# A helical minibinder against a mycobacterial DUF732 protein

The surface that the binder covered on this DUF732 domain-containing protein from Mycobacterium consisted of a patch of strands, helices on either side of it, and the adjoining loops. Tyrosines and aliphatic side chains were mixed there with polar groups available for hydrogen bonding.

Target sequence: MALLAIGYAPAPAAHADATENLLSAVAQARAGTSCGALRPNPVVDQVAAKINQSTQDYMEHRATQTPLYDPLTGLKILGYGGSKASLLQGASTSDADSIKALILQGYNKIPDCTFADIGANMQQNERTGYWLTAVVLAGP

Starting design, a 68-residue minibinder: SDELAKKMAKAIKEAFGAATNDKQAFYDVKLAIMMKIGDNIDKLTEKQAKKVVKKFEDLSEEIEKKFQ

In silico complex, binder last:
């Protein structure tokens, strides 16, 4: 089990920890509002991850396609039953500042009680050192 | 810090103004601004940062709708 952790995915454990920090920060901001808690949702997570990866691919000039920016299309394709979605993003060489920028971008969205579900992804571009954050808020 | 926030808001307006008609140029600008906001956010008060982020959000949403 311990062998080859290096060879396949040296970054995923760090990205999983960072994603938990991102989720916790949004949950904390949401708790400061009059709204009920956002529910983590694996379909919404997949959309956040696809969007974040598309941003990274574009940032590296590896794709001619522009980044994915509409979370609702991906949610509908994956069978999410709601019709409302919003994308929040951040980027910084500091992991904490990438999260902070995302939270500030969401200052009008996080208090919107019509959002019920959340998905998140956080990953570091190893070439540039930038931490990319993506959060999708979703609701009926 | 007030000077930085004003400089950033002006740069955001000018950069998006140059990129309203080209989807790749728009996303190049959007990404660059996201990185600049994130790298300077610790130099701004919360009020200043909200103003800068609001300018970015309003302009990016407005332009993004044109590419729908």

The binder's second helix made most of the interface, running from target Y58 and its neighbouring loop, across the strand from Q89 to S92, to the helix bearing A101 and L104. The third helix added contacts with target L104, Q105 and Y69. Each step applied one or more mutations to the best design so far. All structures and effects on binding described here were predicted by computation, and none was checked by experiment.

## Along the second helix

In step 1, I41A ranked lower than the starting design. Binder I41 had rested against target D97, K100, A101 and L104, whereas alanine reached only K100, to which its backbone also formed a hydrogen bond. Binder D39 lost a hydrogen bond to target T93 as well. A methyl group was probably too small to cover this face of the target helix.

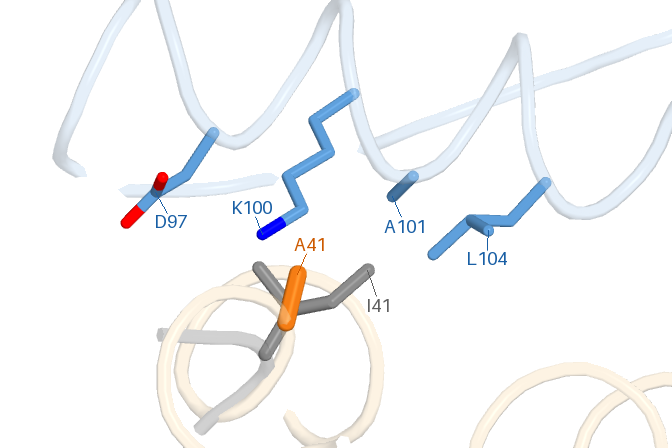
Binder mutation I41A, with the old side chain in gray, the new one in orange, and target D97, K100, A101 and L104 in blue. The close-ups each come from a single predicted structure, whose polar contacts are dashed; the description keeps to bonds found in a majority of the models.

Step 2 combined M35W, I41W and K50L, and the design ranked far lower. Originally, binder M35 had lain against target M59 and Y130, and both I41 and K50 against target L104. The mutant could not be placed reliably on the target. Crowding by the tryptophans was plausible, but there were no contacts from which to judge it.

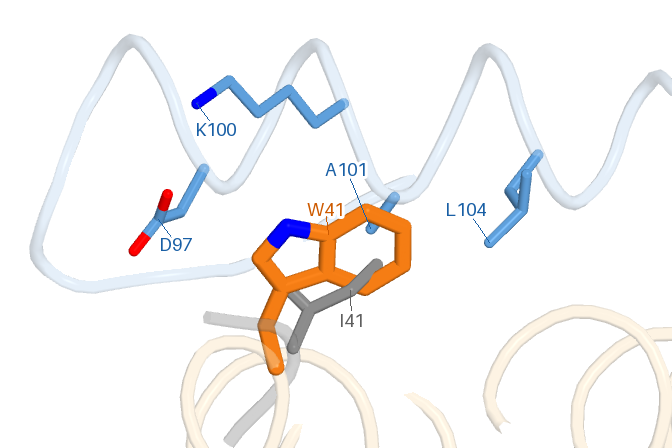
Binder mutation I41W beside target D97, K100, A101 and L104.

L31T, D39L and E64L, made together in step 3, also ranked far lower. Binder residue 31 exchanged target Y58 for M59, while L64 stayed against target Y69. Leucine at 39 still touched target T93 and Y130 but could not reproduce the aspartate's hydrogen bonds to them or to S92. Either the lost bonds or the altered packing could have contributed.

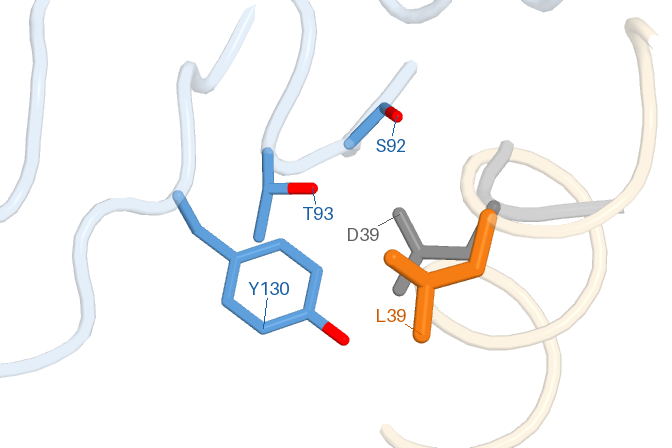
Binder mutation D39L with target S92, T93 and Y130.

Step 4 introduced L31V, I41F and E64R, which ranked far below the starting design. Binder F41 kept the isoleucine's partners, but V31 left target Y58 and only grazed M59 and P67, and R64 let go of target Y69. Binder Q24 and Y27 also lost contacts with Y58, suggesting a wider disturbance around that tyrosine, although no single mutation could be blamed.

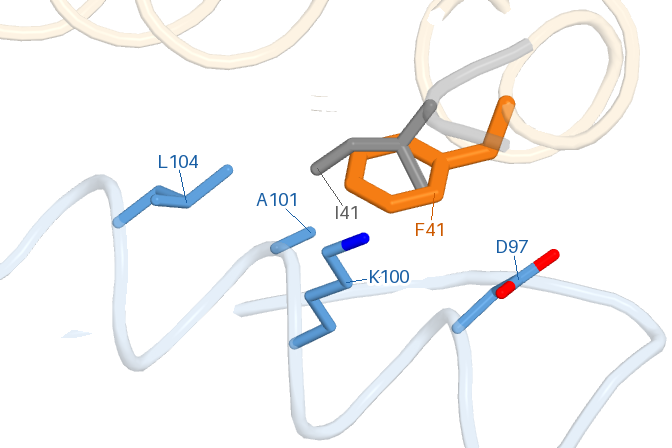
Binder mutation I41F against target D97, K100, A101 and L104.

With G38E alone, in step 5, the design ranked far lower. The backbone of binder G38 had been hydrogen-bonded to target S92, and the glutamate variant yielded no trustworthy bound arrangement. Because glycine has no side chain, it lets a helix approach a strand closely, and glutamate probably obstructed that approach.

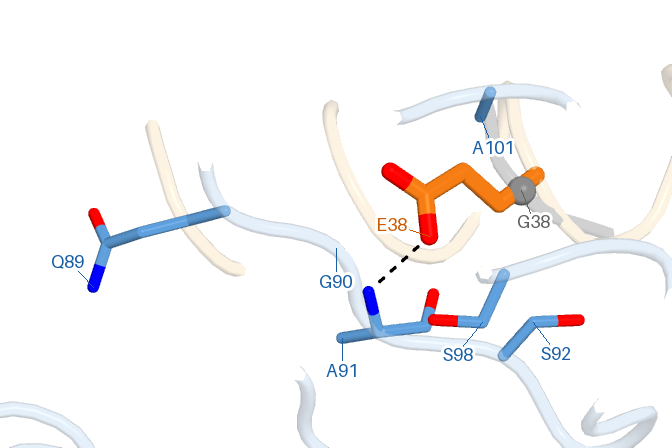
Binder mutation G38E near target Q89, G90, A91, S92, S98 and A101.

Q24H, in step 6, left the ranking about the same. Like glutamine, binder H24 bonded through its backbone to target Y58 and through its side chain to the backbone of target T64. It added a contact with target T66, to no evident benefit. The starting design remained the best design so far.

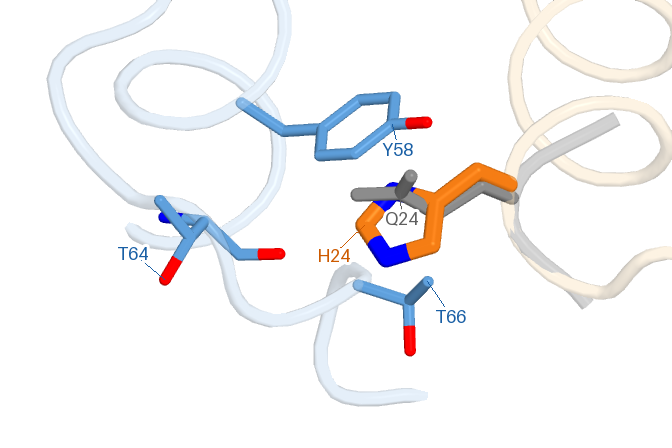
Binder mutation Q24H with target Y58, T64 and T66.

## The third helix and the edges of the interface

In step 7, E57V ranked higher and became the best design so far. Binder E57 had both touched and hydrogen-bonded to target Q105. Valine kept the contact without the bond, and binder K54 came to rest on target Y107. A carboxylate is costly to withdraw from water, so a small nonpolar side chain may have suited this position better despite the lost bond.

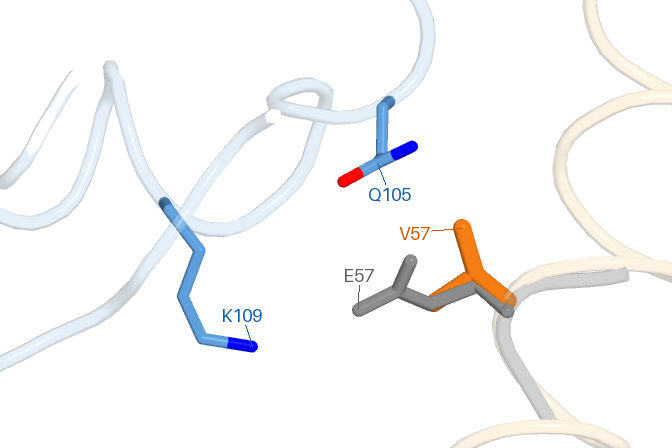
Binder mutation E57V beside target Q105 and K109.

Step 8 added Q24D, L31R and F56T to the E57V design, and the result ranked far lower. Binder residue 24 traded its hydrogen bonds with target Y58 for bonding to T66, and residue 31 moved from Y58 to target P67. Binder Y27 lost both Y58 and T66. This retreat from Y58 offered one explanation. Binder F56 had only brushed target Q105, but replacing so large a hydrophobic residue might also have unsettled the binder's own fold.

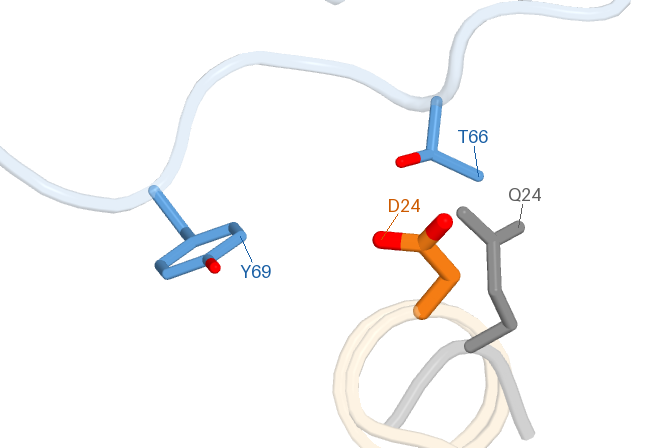
Binder mutation Q24D near target T66 and Y69, with the old binder superimposed on the new pose.

A9L, K50L and V53T, in step 9, ranked higher and were carried forward with E57V. Binder residue 50 shifted from target L104 to Y107, whose ring is a natural partner for leucine. T53, similar in shape to valine, remained against target L104 and Q105. Residue 9, in the first helix, had no lasting contact with the target before or after. The gain belonged to the set, since none of these mutations was tested alone.

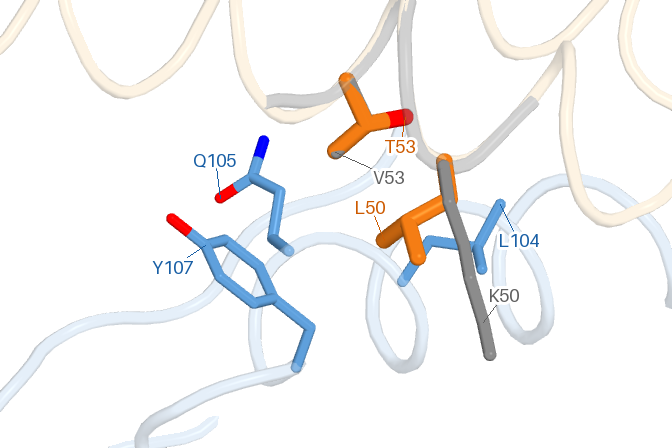
Binder mutations V53T and K50L with target L104, Q105 and Y107.

In step 10, D42S ranked about level with the step 9 design and was not kept. Binder D42 had sat close to target D97, another negative charge, whereas serine made only a glancing contact. Removing the expected repulsion brought no clear gain, perhaps because water already screened the charges.

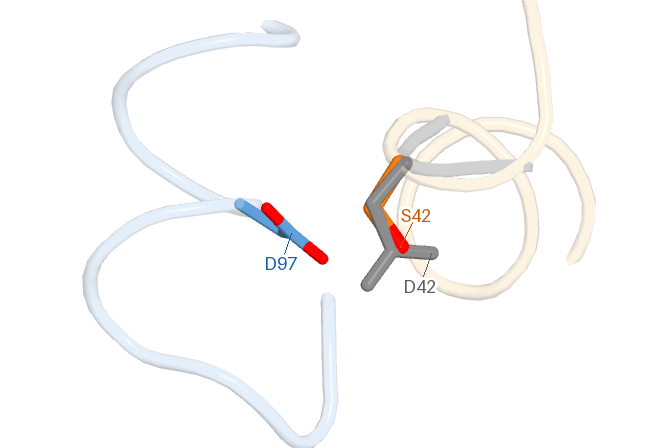
Binder mutation D42S next to target D97.

## The second helix and its aromatic neighbours

Step 11 brought together Y27W, D39L and D42P, with little change in rank. Binder W27 covered target Y58, T66, P67 and Y69 as tyrosine had, and P42 leaned on target D97. L39 gave up the hydrogen bonds to target S92, T93 and Y130 and only skimmed that surface. Those bonds were therefore dispensable in this setting, which cautioned against attributing the fall in step 3 to D39L alone.

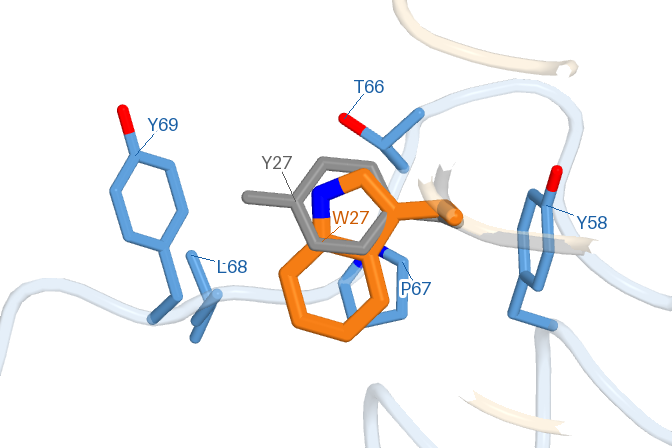
Binder mutation Y27W among target Y58, T66, P67, L68 and Y69.

L31Y ranked about the same in step 12 and was likewise set aside. Binder Y31 retained the leucine's contacts with target T55 and Y58 and extended to M59 and P67. The position thus had room for a ring. Threonine, valine and arginine had each lost Y58 in combinations that ranked far lower, so reaching Y58 may have mattered more than enlarging the contact.

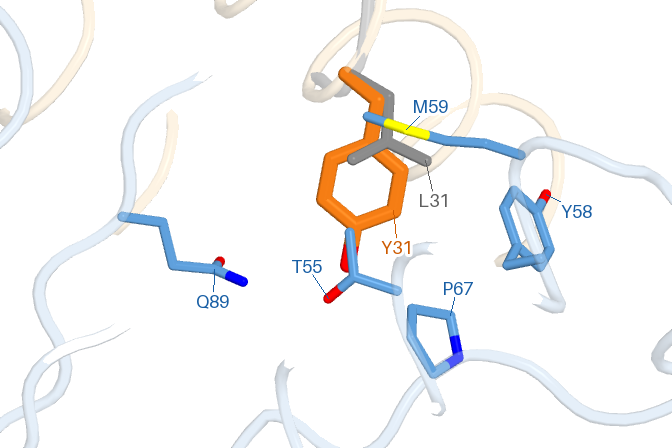
Binder mutation L31Y with target T55, Y58, M59, P67 and Q89.

In step 13, Y27W, G38D and F56N ranked far lower. Binder W27 again kept its partners, while N56 lost the faint contact with target Q105. D38 pressed on target A91 and A101 and bonded to the backbone of A91, replacing the glycine's bond to S92. Binder I41 lost target K100, and V57 lost Q105. Given step 5, G38D was the likeliest cause, though F56N could have contributed.

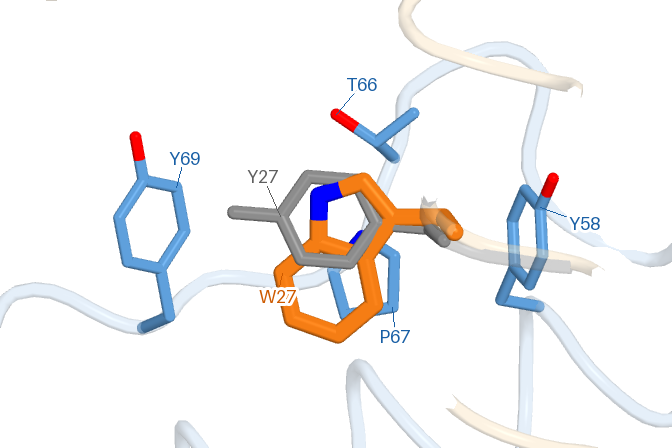
Binder mutation Y27W against target Y58, T66, P67 and Y69.

The combination of M35I, I41W and E64A in step 14 ranked far below the best design so far. Binder I35 and W41 touched the same target residues as their predecessors, but A64 no longer reached target Y69. Hydrogen bonds were lost from binder D39 to target S92 and the T93 backbone, and from the backbone of binder Q24 to target Y58. Similar losses had accompanied I41F, suggesting that a ring at 41 might displace the helix, although neither aromatic mutation was isolated.

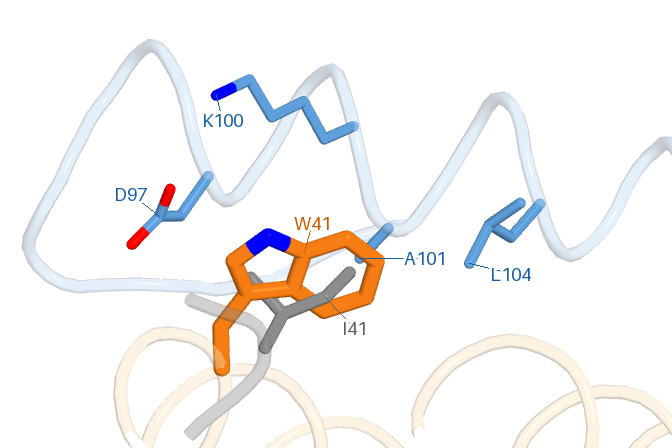
Binder mutation I41W with target D97, K100, A101 and L104.

Step 15 tested Y27F, I41L and L50F, which ranked about the same and were not retained. Binder F27 preserved the tyrosine's contacts, implying that the hydroxyl was not essential. L41 held target D97, K100 and A101 but not L104, and F50 stayed on target Y107. Binder V57 and D58 also engaged Y107, so small gains and losses may have cancelled.

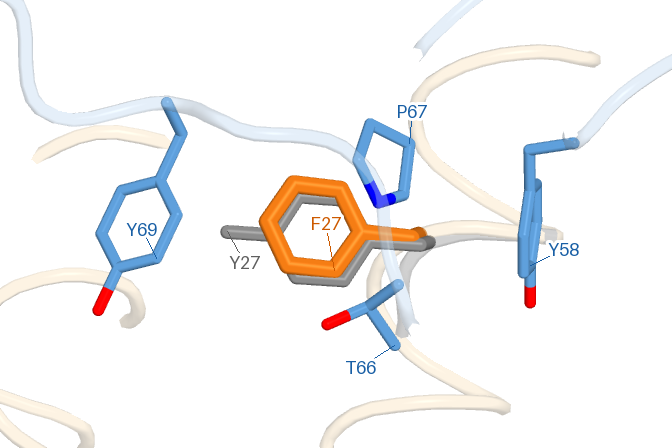
Binder mutation Y27F beside target Y58, T66, P67 and Y69.

## Polar groups around target S92 and D97

D39N, D42S and Q68N, in step 16, left the rank essentially unchanged and were not adopted. Binder N39 reproduced the aspartate's hydrogen bonds without its charge, S42 lightly touched target D97, and N68 added a hydrogen bond to target Y69. Binder D28 gained a salt bridge with target R62, while Y27 lost Y69. The added polar contacts brought no net advantage.

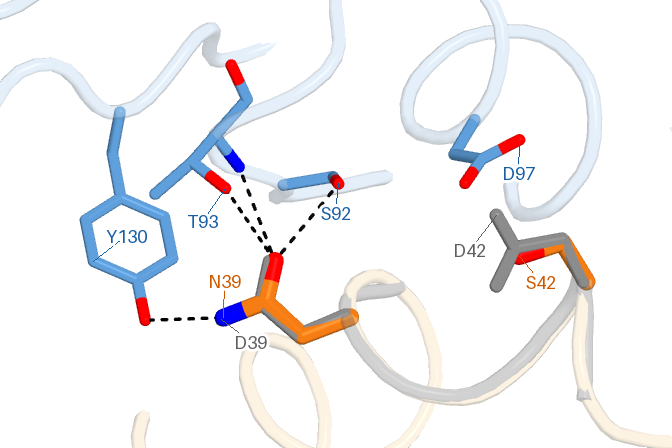
Binder mutations D39N and D42S with target S92, T93, D97 and Y130.

In step 17, K23N, G38H and D42N ranked far lower. Binder N23 gained a hydrogen bond to target T66, and N42 bonded to target D97 and K100. H38, however, lay against target G90, A91 and A101 and exchanged the S92 bond for one to the A91 backbone, while binder M34 lost G90 and A91. As with the other replacements of G38, the added side chain probably disrupted the fit against the strand, though the asparagines could not be excluded as causes.

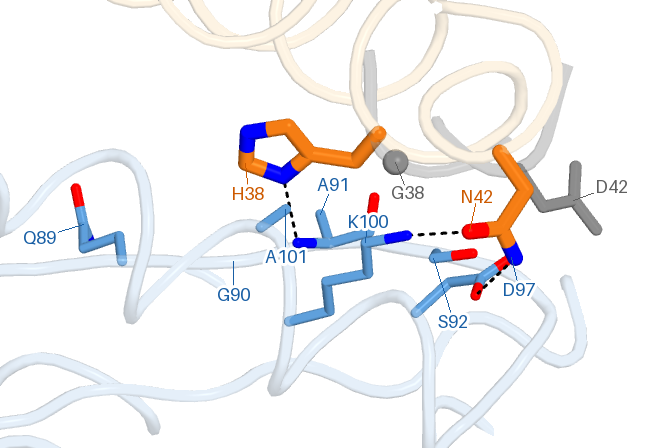
Binder mutations G38H and D42N near target Q89, G90, A91, S92, D97, K100 and A101.

## The interface as a whole

The best design overall was that of step 9, carrying A9L, K50L, V53T and E57V. It ranked higher than the starting design, and its interface was predicted with confidence.

Final sequence: SDELAKKMLKAIKEAFGAATNDKQAFYDVKLAIMMKIGDNIDKLTEKQALKVTKKFVDLSEEIEKKFQ

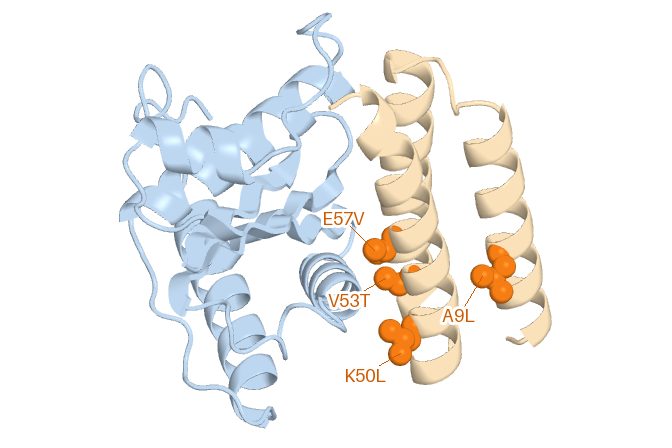
The final complex, with the target in pale blue, the binder in pale orange, and side chains that differ from the start as orange spheres.

The predictions favoured a second helix lying close to the target strand, with glycine at binder position 38 against target S92 and M34 across target Q89 to A91. At 41 they favoured a medium-sized aliphatic side chain for the target helix, namely isoleucine, with leucine tolerated in combination. Around target Y58, the higher-ranking designs had a hydrogen-bonding glutamine or histidine at 24, an aromatic ring at 27, and leucine or tyrosine at 31. Binder positions 39 and 42 were more permissive than their polar contacts suggested.

On the third helix, the predictions favoured valine over glutamate at 57, against target Q105. They also favoured L50 by target Y107 and T53 by target L104, as a set with L9. The clearest thing to avoid was a side chain at 38, where every replacement tried came with a large fall, followed by truncation of 41 to alanine. On the weaker evidence of combined mutations, the predictions also disfavoured aromatic rings at 41, polar replacements of F56, and changes that drew the second helix away from target Y58.